A binder at this site on the NusG-like N-terminal domain-containing protein from Aquimarina faced a mixed chemical problem. Its strands and loops presented aromatic rings, which favor burial, beside charged groups, which need water or a polar partner.

Target sequence: MCISKPDQWYVLYVKARHERKIENLLKENQIETFLPLVKTVREWSDRKKEIEMPLFPSYIFVKINLKKDTHKVLSVKSYCFFIRFGEEFAKVHEYEINSIKLLLNMNVPMKVENYAPLLKVGEYRRIDKGALKGLNCEIIKADNENKVVVRIDSIKQNIVATVPSSCISEVVA

Starting nanobody: QLQLVESGGGLVQAGGSMRLSCAASRNIDDLYMGWHRQAPGKQRELVAKIDPFETNYADSVKGRFTISRDNTKNTVYLQMNSLKVEDTAVYYCAAADLGQEFSYWGQGTQVTVSS

Predicted complex (target, then binder):
Amino acid sequence: MCISKPDQWYVLYVKARHERKIENLLKENQIETFLPLVKTVREWSDRKKEIEMPLFPSYIFVKINLKKDTHKVLSVKSYCFFIRFGEEFAKVHEYEINSIKLLLNMNVPMKVENYAPLLKVGEYRRIDKGALKGLNCEIIKADNENKVVVRIDSIKQNIVATVPSSCISEVVA
Amino acid sequence: QLQLVESGGGLVQAGGSMRLSCAASRNIDDLYMGWHRQAPGKQRELVAKIDPFETNYADSVKGRFTISRDNTKNTVYLQMNSLKVEDTAVYYCAAADLGQEFSYWGQGTQVTVSS
Repeated sequence: MCISKPDQWYVLYVKARHERKIENLLKENQIETFLPLVKTVREWSDRKKEIEMPLFPSYIFVKINLKKDTHKVLSVKSYCFFIRFGEEFAKVHEYEINSIKLLLNMNVPMKVENYAPLLKVGEYRRIDKGALKGLNCEIIKADNENKVVVRIDSIKQNIVATVPSSCISEVVA
Repeated sequence: QLQLVESGGGLVQAGGSMRLSCAASRNIDDLYMGWHRQAPGKQRELVAKIDPFETNYADSVKGRFTISRDNTKNTVYLQMNSLKVEDTAVYYCAAADLGQEFSYWGQGTQVTVSS
């Protein structure tokens, strides 16, 4: 039996600091939703507190069939917009979503940088072994740190994660 | 493709008011829009920006400048009140897709504030 087109990942833009609220509303409407969160330390007057903040502020990923599910997203429309590049909604590849999840599961320091073509082309490749298996990334060794750069081309952003040497020893000779 | 055309600049006395307009060649409902300025010998700096949810201003213009938009006309405005000589600059309209750096720029319009 042939099934209609599979669901696709899209990006929603939401008001800053409302990402959790909107994620909950989307899930109440039975929309598959992914809000990448990273742990960070917020300083208070008398202590430090670990909190979770969006890795991509104002971005929420949703996996939907546009034909079937658009009405569900529109029920929260005053709170969100589909991101477009030109006339088409920005689509995110499944492997990009999986890369984000892999990096988050490593629980390492990371940051997002605005997209720019890598001028010094390091070796950007799929990693076939070790803790980074399945990731498309560039590995950069500098100043006693090991960094992994993952391009999320569909949203024009890079993730830079600082990883322990044990994560890359099996990949690099 | 997005084209931006500024208008409304010119000469004004200190303490005066002026409104700049920026007409876009397409719908702006889901864009970042903003105004930057560049004084002679200085780097271009952000003055104000607007997205679908909120506005933001440089500290130097808060309370004096107001960014607004009319989506039915694809136009962004910068209302400038209580102008100072230091506001003299070329003012540029800018736009970006949501979540991205400003990448579309107008040609600029000169604002000159005389004492």

Every structure was computed, and every judgment about binding was drawn from those models without measurement. Each step was compared with the reference, the best design up to that point. Residues are numbered sequentially along each chain, not by an antibody scheme.

## Step 1: Q100→G

In the binder's CDR3, Q100 hydrogen-bonded to the backbone of target I155 and lay against K156. Replacing it with glycine was predicted to be harmless. G100 kept no steady contact, suggesting that the glutamine added little in this pose. The starting design remained the reference.

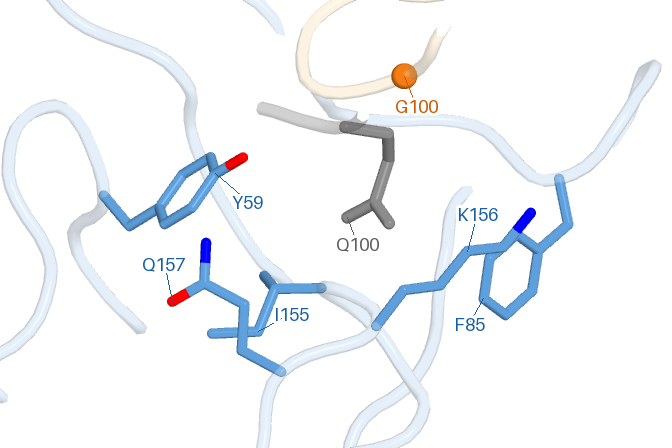
Q100→G is shown with the old side chain gray, the new residue orange, and target Y59, F85, I155, K156 and Q157 blue. These views use one predicted model apiece and draw its polar contacts as dashes; a bond that most other predictions lack is treated as absent in the text.

## Step 2: D97→Y

D97, also in CDR3, only grazed target R84 and K156. Tyrosine was predicted to be helpful, and the variant became the reference. Y97 rested against target R84, G86 and E87, probably covering this loop better than the short aspartate could.

The pose also shifted. Binder D30 and L98 gained packing against target F81, and binder D51 against target Y13. Binder Y32 lost its hydrogen bond to that tyrosine, and Q100 let go of target I155 and K156.

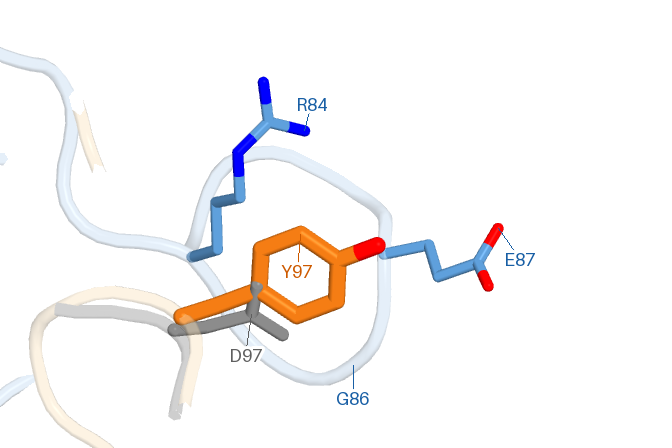
D97→Y appears beside target R84, G86 and E87, with the old binder laid onto the new pose.

## Step 3: D30→L

D30 in CDR1 touched target F81 and formed a salt bridge with R84. Leucine was predicted to be very harmful, and the binder could no longer be placed reliably. Removing a negative charge beside the arginine was a plausible cause.

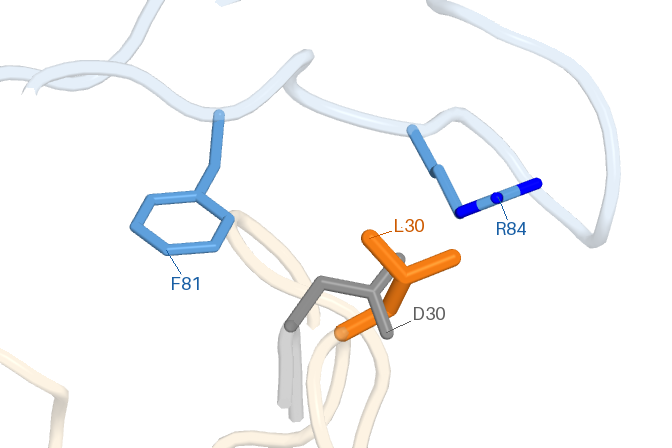
D30→L is laid onto the earlier pose, near target F81 and R84.

## Step 4: Y97→F

This substitution removed the hydroxyl from the binder ring lying on target R84, G86 and E87. It was harmless in the prediction. F97 kept all three contacts, so the hydroxyl seemed dispensable, but the reference retained tyrosine.

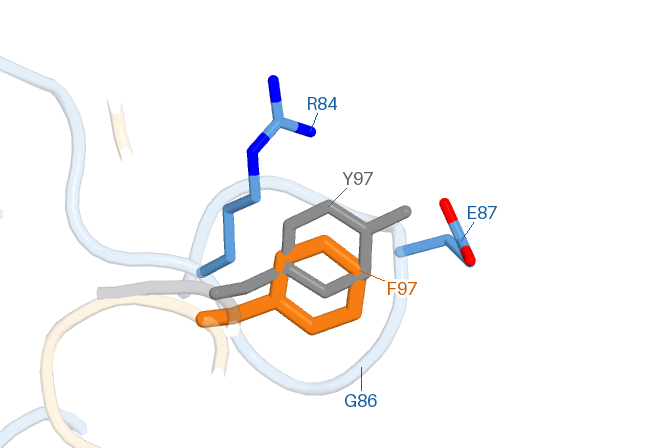
Y97→F is shown against target R84, G86 and E87.

## Step 5: D29→I + Y32→T + G99→K

In CDR1, D29 brushed target F81 and Y32 had no steady partner. G99 in CDR3 scarcely reached target I83 and K156. Together the substitutions were predicted to be very helpful, and all three entered the reference.

I29 packed against target F81, T32 made no steady contact, and K99 lay against target Y13, Y59 and I83. Binder Q100 gained a hydrogen bond to target K156, while Y97 stopped packing against target E87. Lysine's long hydrocarbon stem can suit aromatic and aliphatic neighbors, although this step alone could not apportion the credit.

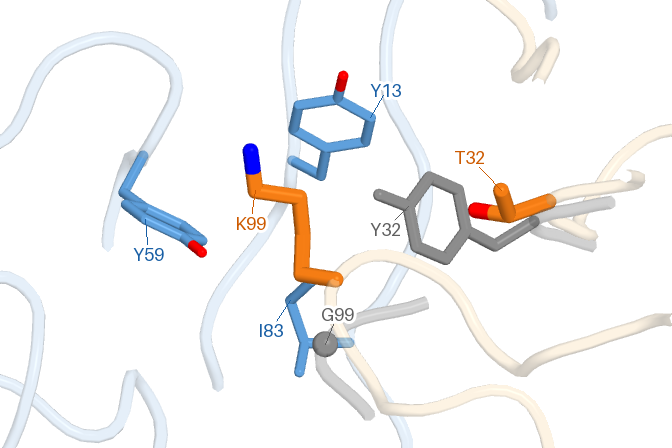
G99→K and Y32→T are shown with target Y13, Y59 and I83.

## Step 6: Y97→H

Binder Y97 now covered target R84 and G86 and hydrogen-bonded to E87. Histidine was predicted to be harmless, without displacing the reference. It preserved the packing and bonded to the backbone of target G86 instead, apparently an even trade.

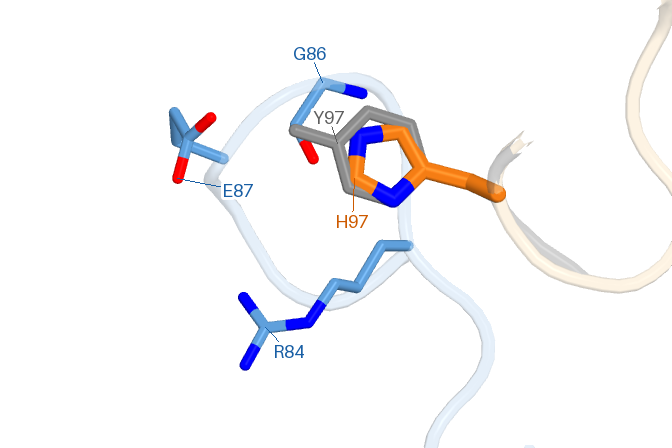
Y97→H appears next to target R84, G86 and E87.

## Step 7: F53→M + L98→F + Q100→Y

F53 in CDR2 nestled among target Y13, V14, K15, Y79 and F81. In CDR3, L98 touched target Y13 and F81, while Q100 lay on target F85 and hydrogen-bonded to K156 and the R84 backbone. The combination was predicted to be very harmful and gave no dependable pose. Losing a flat ring in one place while adding bulky rings in two others may have spoiled the fit.

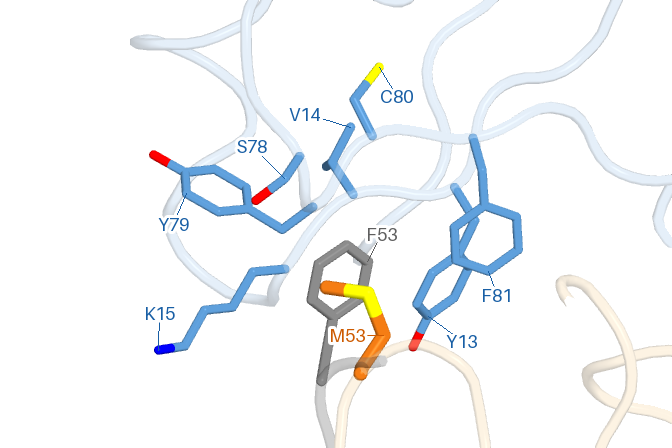
F53→M is shown among target Y13, V14, K15, Y79 and F81.

## Step 8: D51→Y + F53→R + L98→I

D51 in CDR2 touched and hydrogen-bonded to target Y13, a ring also contacted by binder F53 and L98. Prediction marked this set as very harmful, leaving the binder's placement uncertain. Removing the carboxylate, pushing a positive charge toward target K15 or moving leucine's branch point could each have contributed.

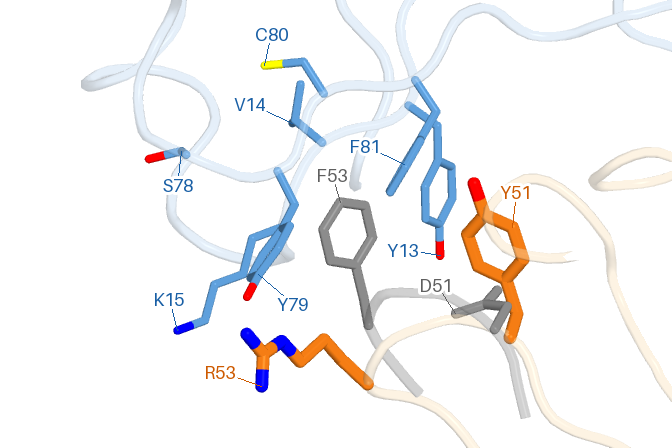
F53→R and D51→Y appear with target Y13, V14, K15, Y79 and F81.

## Step 9: I29→T + D30→I + F53→Y

Binder I29, D30 and F53 all touched target F81, and D30 also paired with target R84. These substitutions were predicted to be very harmful. T29 lost steady contact, I30 lay against target F81 and R84 without a salt bridge, and Q100 lost its bond to target K156. Y53 kept most of the ring's packing and hydrogen-bonded to the backbone of target Y79. The missing acid was a reasonable suspect given step 3, but it was not isolated here.

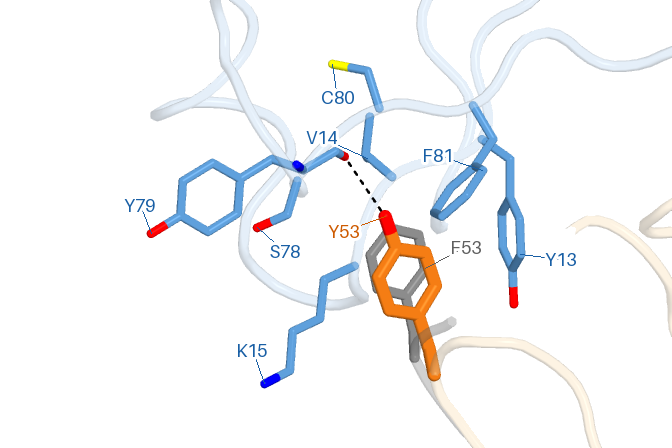
F53→Y is drawn with target Y13, V14, K15, Y79 and F81.

## Step 10: I29→S + D30→E + Y97→L

Binder I29 and D30 met target F81, D30 bridged to target R84, and Y97 lay along the target's R84–E87 loop. Changing all three was predicted to be harmless, and the reference stood.

S29 made no steady contact, E30 touched only target F81, and L97 covered target R84 and G86. The salt bridge itself thus appeared dispensable in this combination. Keeping a negative or water-friendly group at binder position 30 may have mattered more.

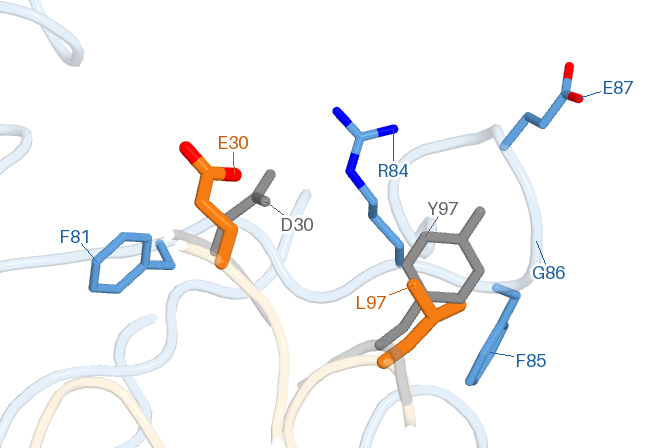
Y97→L and D30→E are shown with target F81, R84, F85, G86 and E87.

## Step 11: I29→V

Binder I29, resting on target F81, was shortened by one carbon. The predicted effect was harmless, with no gain to carry forward. V29 hardly reached the ring, which suggested, as step 10 had, that this contact counted for little.

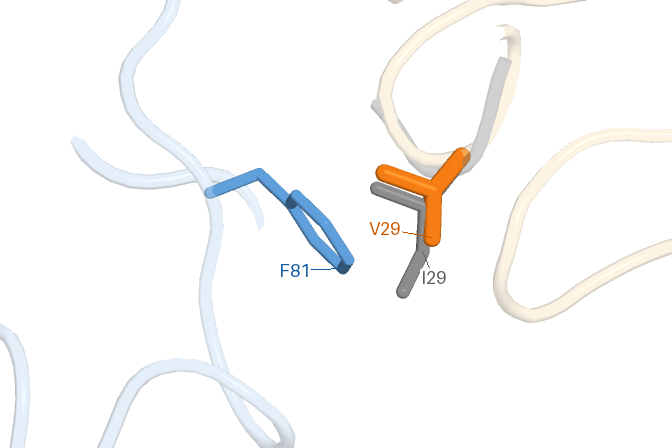
I29→V appears beside target F81.

## Step 12: Y97→W

A larger ring replaced binder Y97, which lay on target R84 and G86 and bonded to E87. Tryptophan was predicted to be harmless, and tyrosine stayed. W97 packed against all three residues without the hydrogen bond, so extra ring area seemed to offer no net benefit.

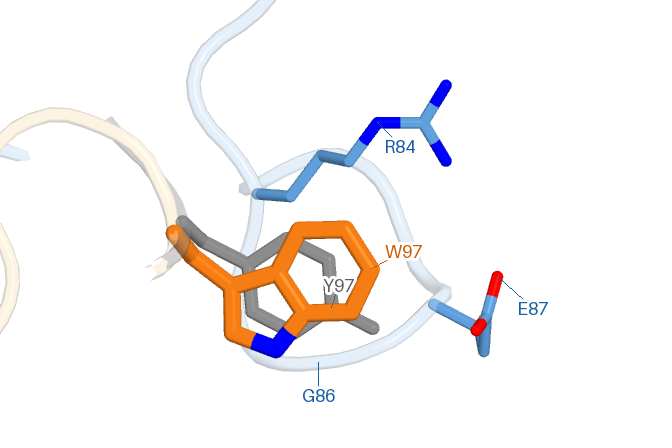
Y97→W is drawn against target R84, G86 and E87.

## Step 13: P52→L + E54→G + Y97→G

In CDR2, P52 sat on target F81 and E54 skimmed target Y13, while Y97 in CDR3 covered the target's R84–E87 loop. The trio was predicted to be very harmful, and no trustworthy pose emerged. Removing a proline and adding two glycines may have loosened both binder loops, besides stripping away the side chain at 97.

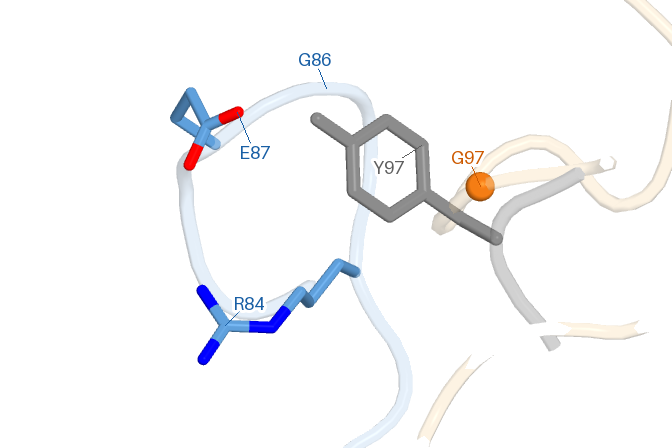
Y97→G is laid onto the earlier pose, beside target R84, G86 and E87.

## Step 14: P52→R + Y97→F + L98→I

Binder P52 touched target F81, L98 touched target Y13 and F81, and Y97 met target R84, G86 and E87. Jointly, the substitutions were predicted to be very harmful.

R52 still touched target F81 and bonded to the K77 backbone, I98 kept leucine's partners, and F97 held only target G86. Binder R26 gained a salt bridge with target E87, but binder K99 and Q100 lost target I83 and K156, respectively. Since F97 had been tolerated earlier, suspicion fell on positions 52 and 98, though neither was tested alone.

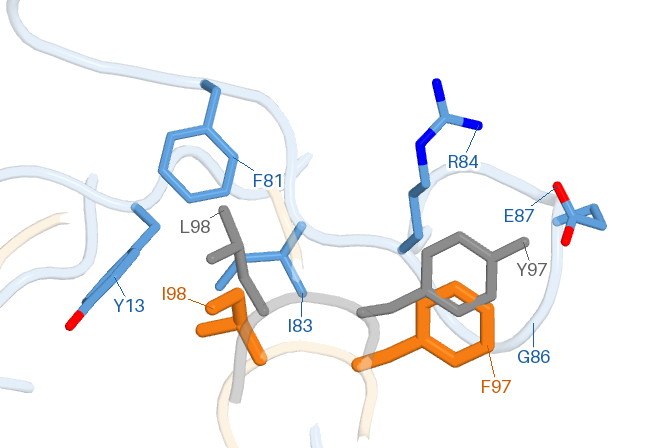
L98→I and Y97→F appear with target Y13, F81, I83, R84, G86 and E87.

## Step 15: K99→G

Binder K99, lying against target Y13, Y59 and I83, was returned to glycine. The reversal was predicted to be very harmful. G99 merely grazed target I83 and K156, and binder Q100 lost its bond to the latter. This isolated the lysine as an important part of step 5's gain, probably through its packing and perhaps by steadying its neighbor.

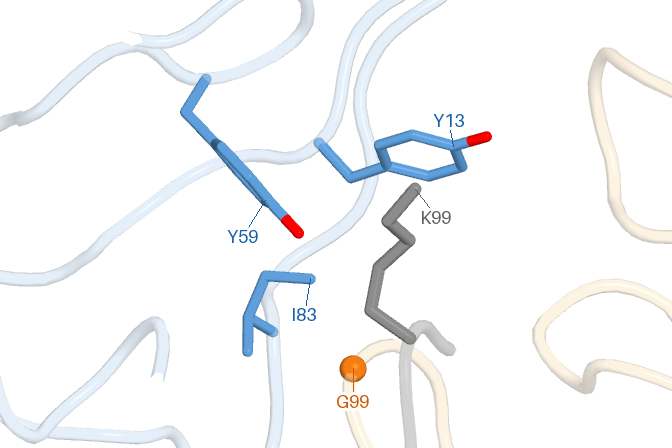
K99→G is shown with target Y13, Y59 and I83.

## The resulting design

The best design carried D29→I + Y32→T + D97→Y + G99→K, a set predicted to be very helpful relative to the start, and its interface was modelled with confidence.

Final nanobody: QLQLVESGGGLVQAGGSMRLSCAASRNIIDLTMGWHRQAPGKQRELVAKIDPFETNYADSVKGRFTISRDNTKNTVYLQMNSLKVEDTAVYYCAAAYLKQEFSYWGQGTQVTVSS

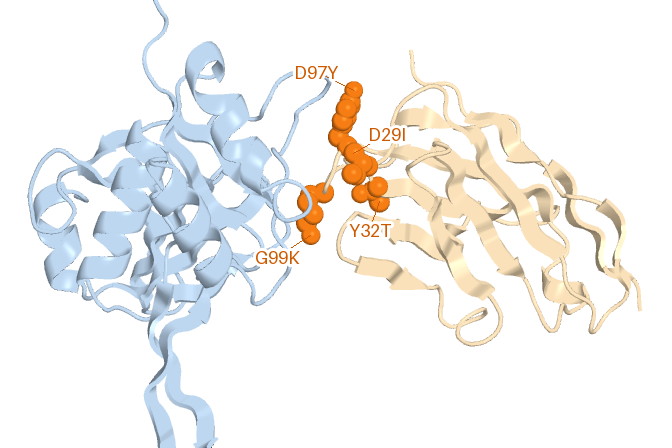
The whole complex is shown with the target pale blue, the binder pale orange, and side chains that differ from the start as orange spheres.

The predictions favored a binder that covered target Y13 and F81 with nonpolar side chains, here P52, F53 and L98, with binder D51 supplying a hydrogen bond. Those four were changed only in combinations, all very harmful in the models, so their individual needs remained uncertain.

Clearer preferences emerged for lysine over glycine at binder position 99 and for an acidic residue at 30. Position 97 favored tyrosine over aspartate against the target's R84–E87 loop, but accepted other rings and, in one combination, leucine. Position 29 was permissive. The predictions argued against a hydrophobic residue at 30, against removing the side chain at 99, and against reshaping several contacts with the target's aromatic patch at once.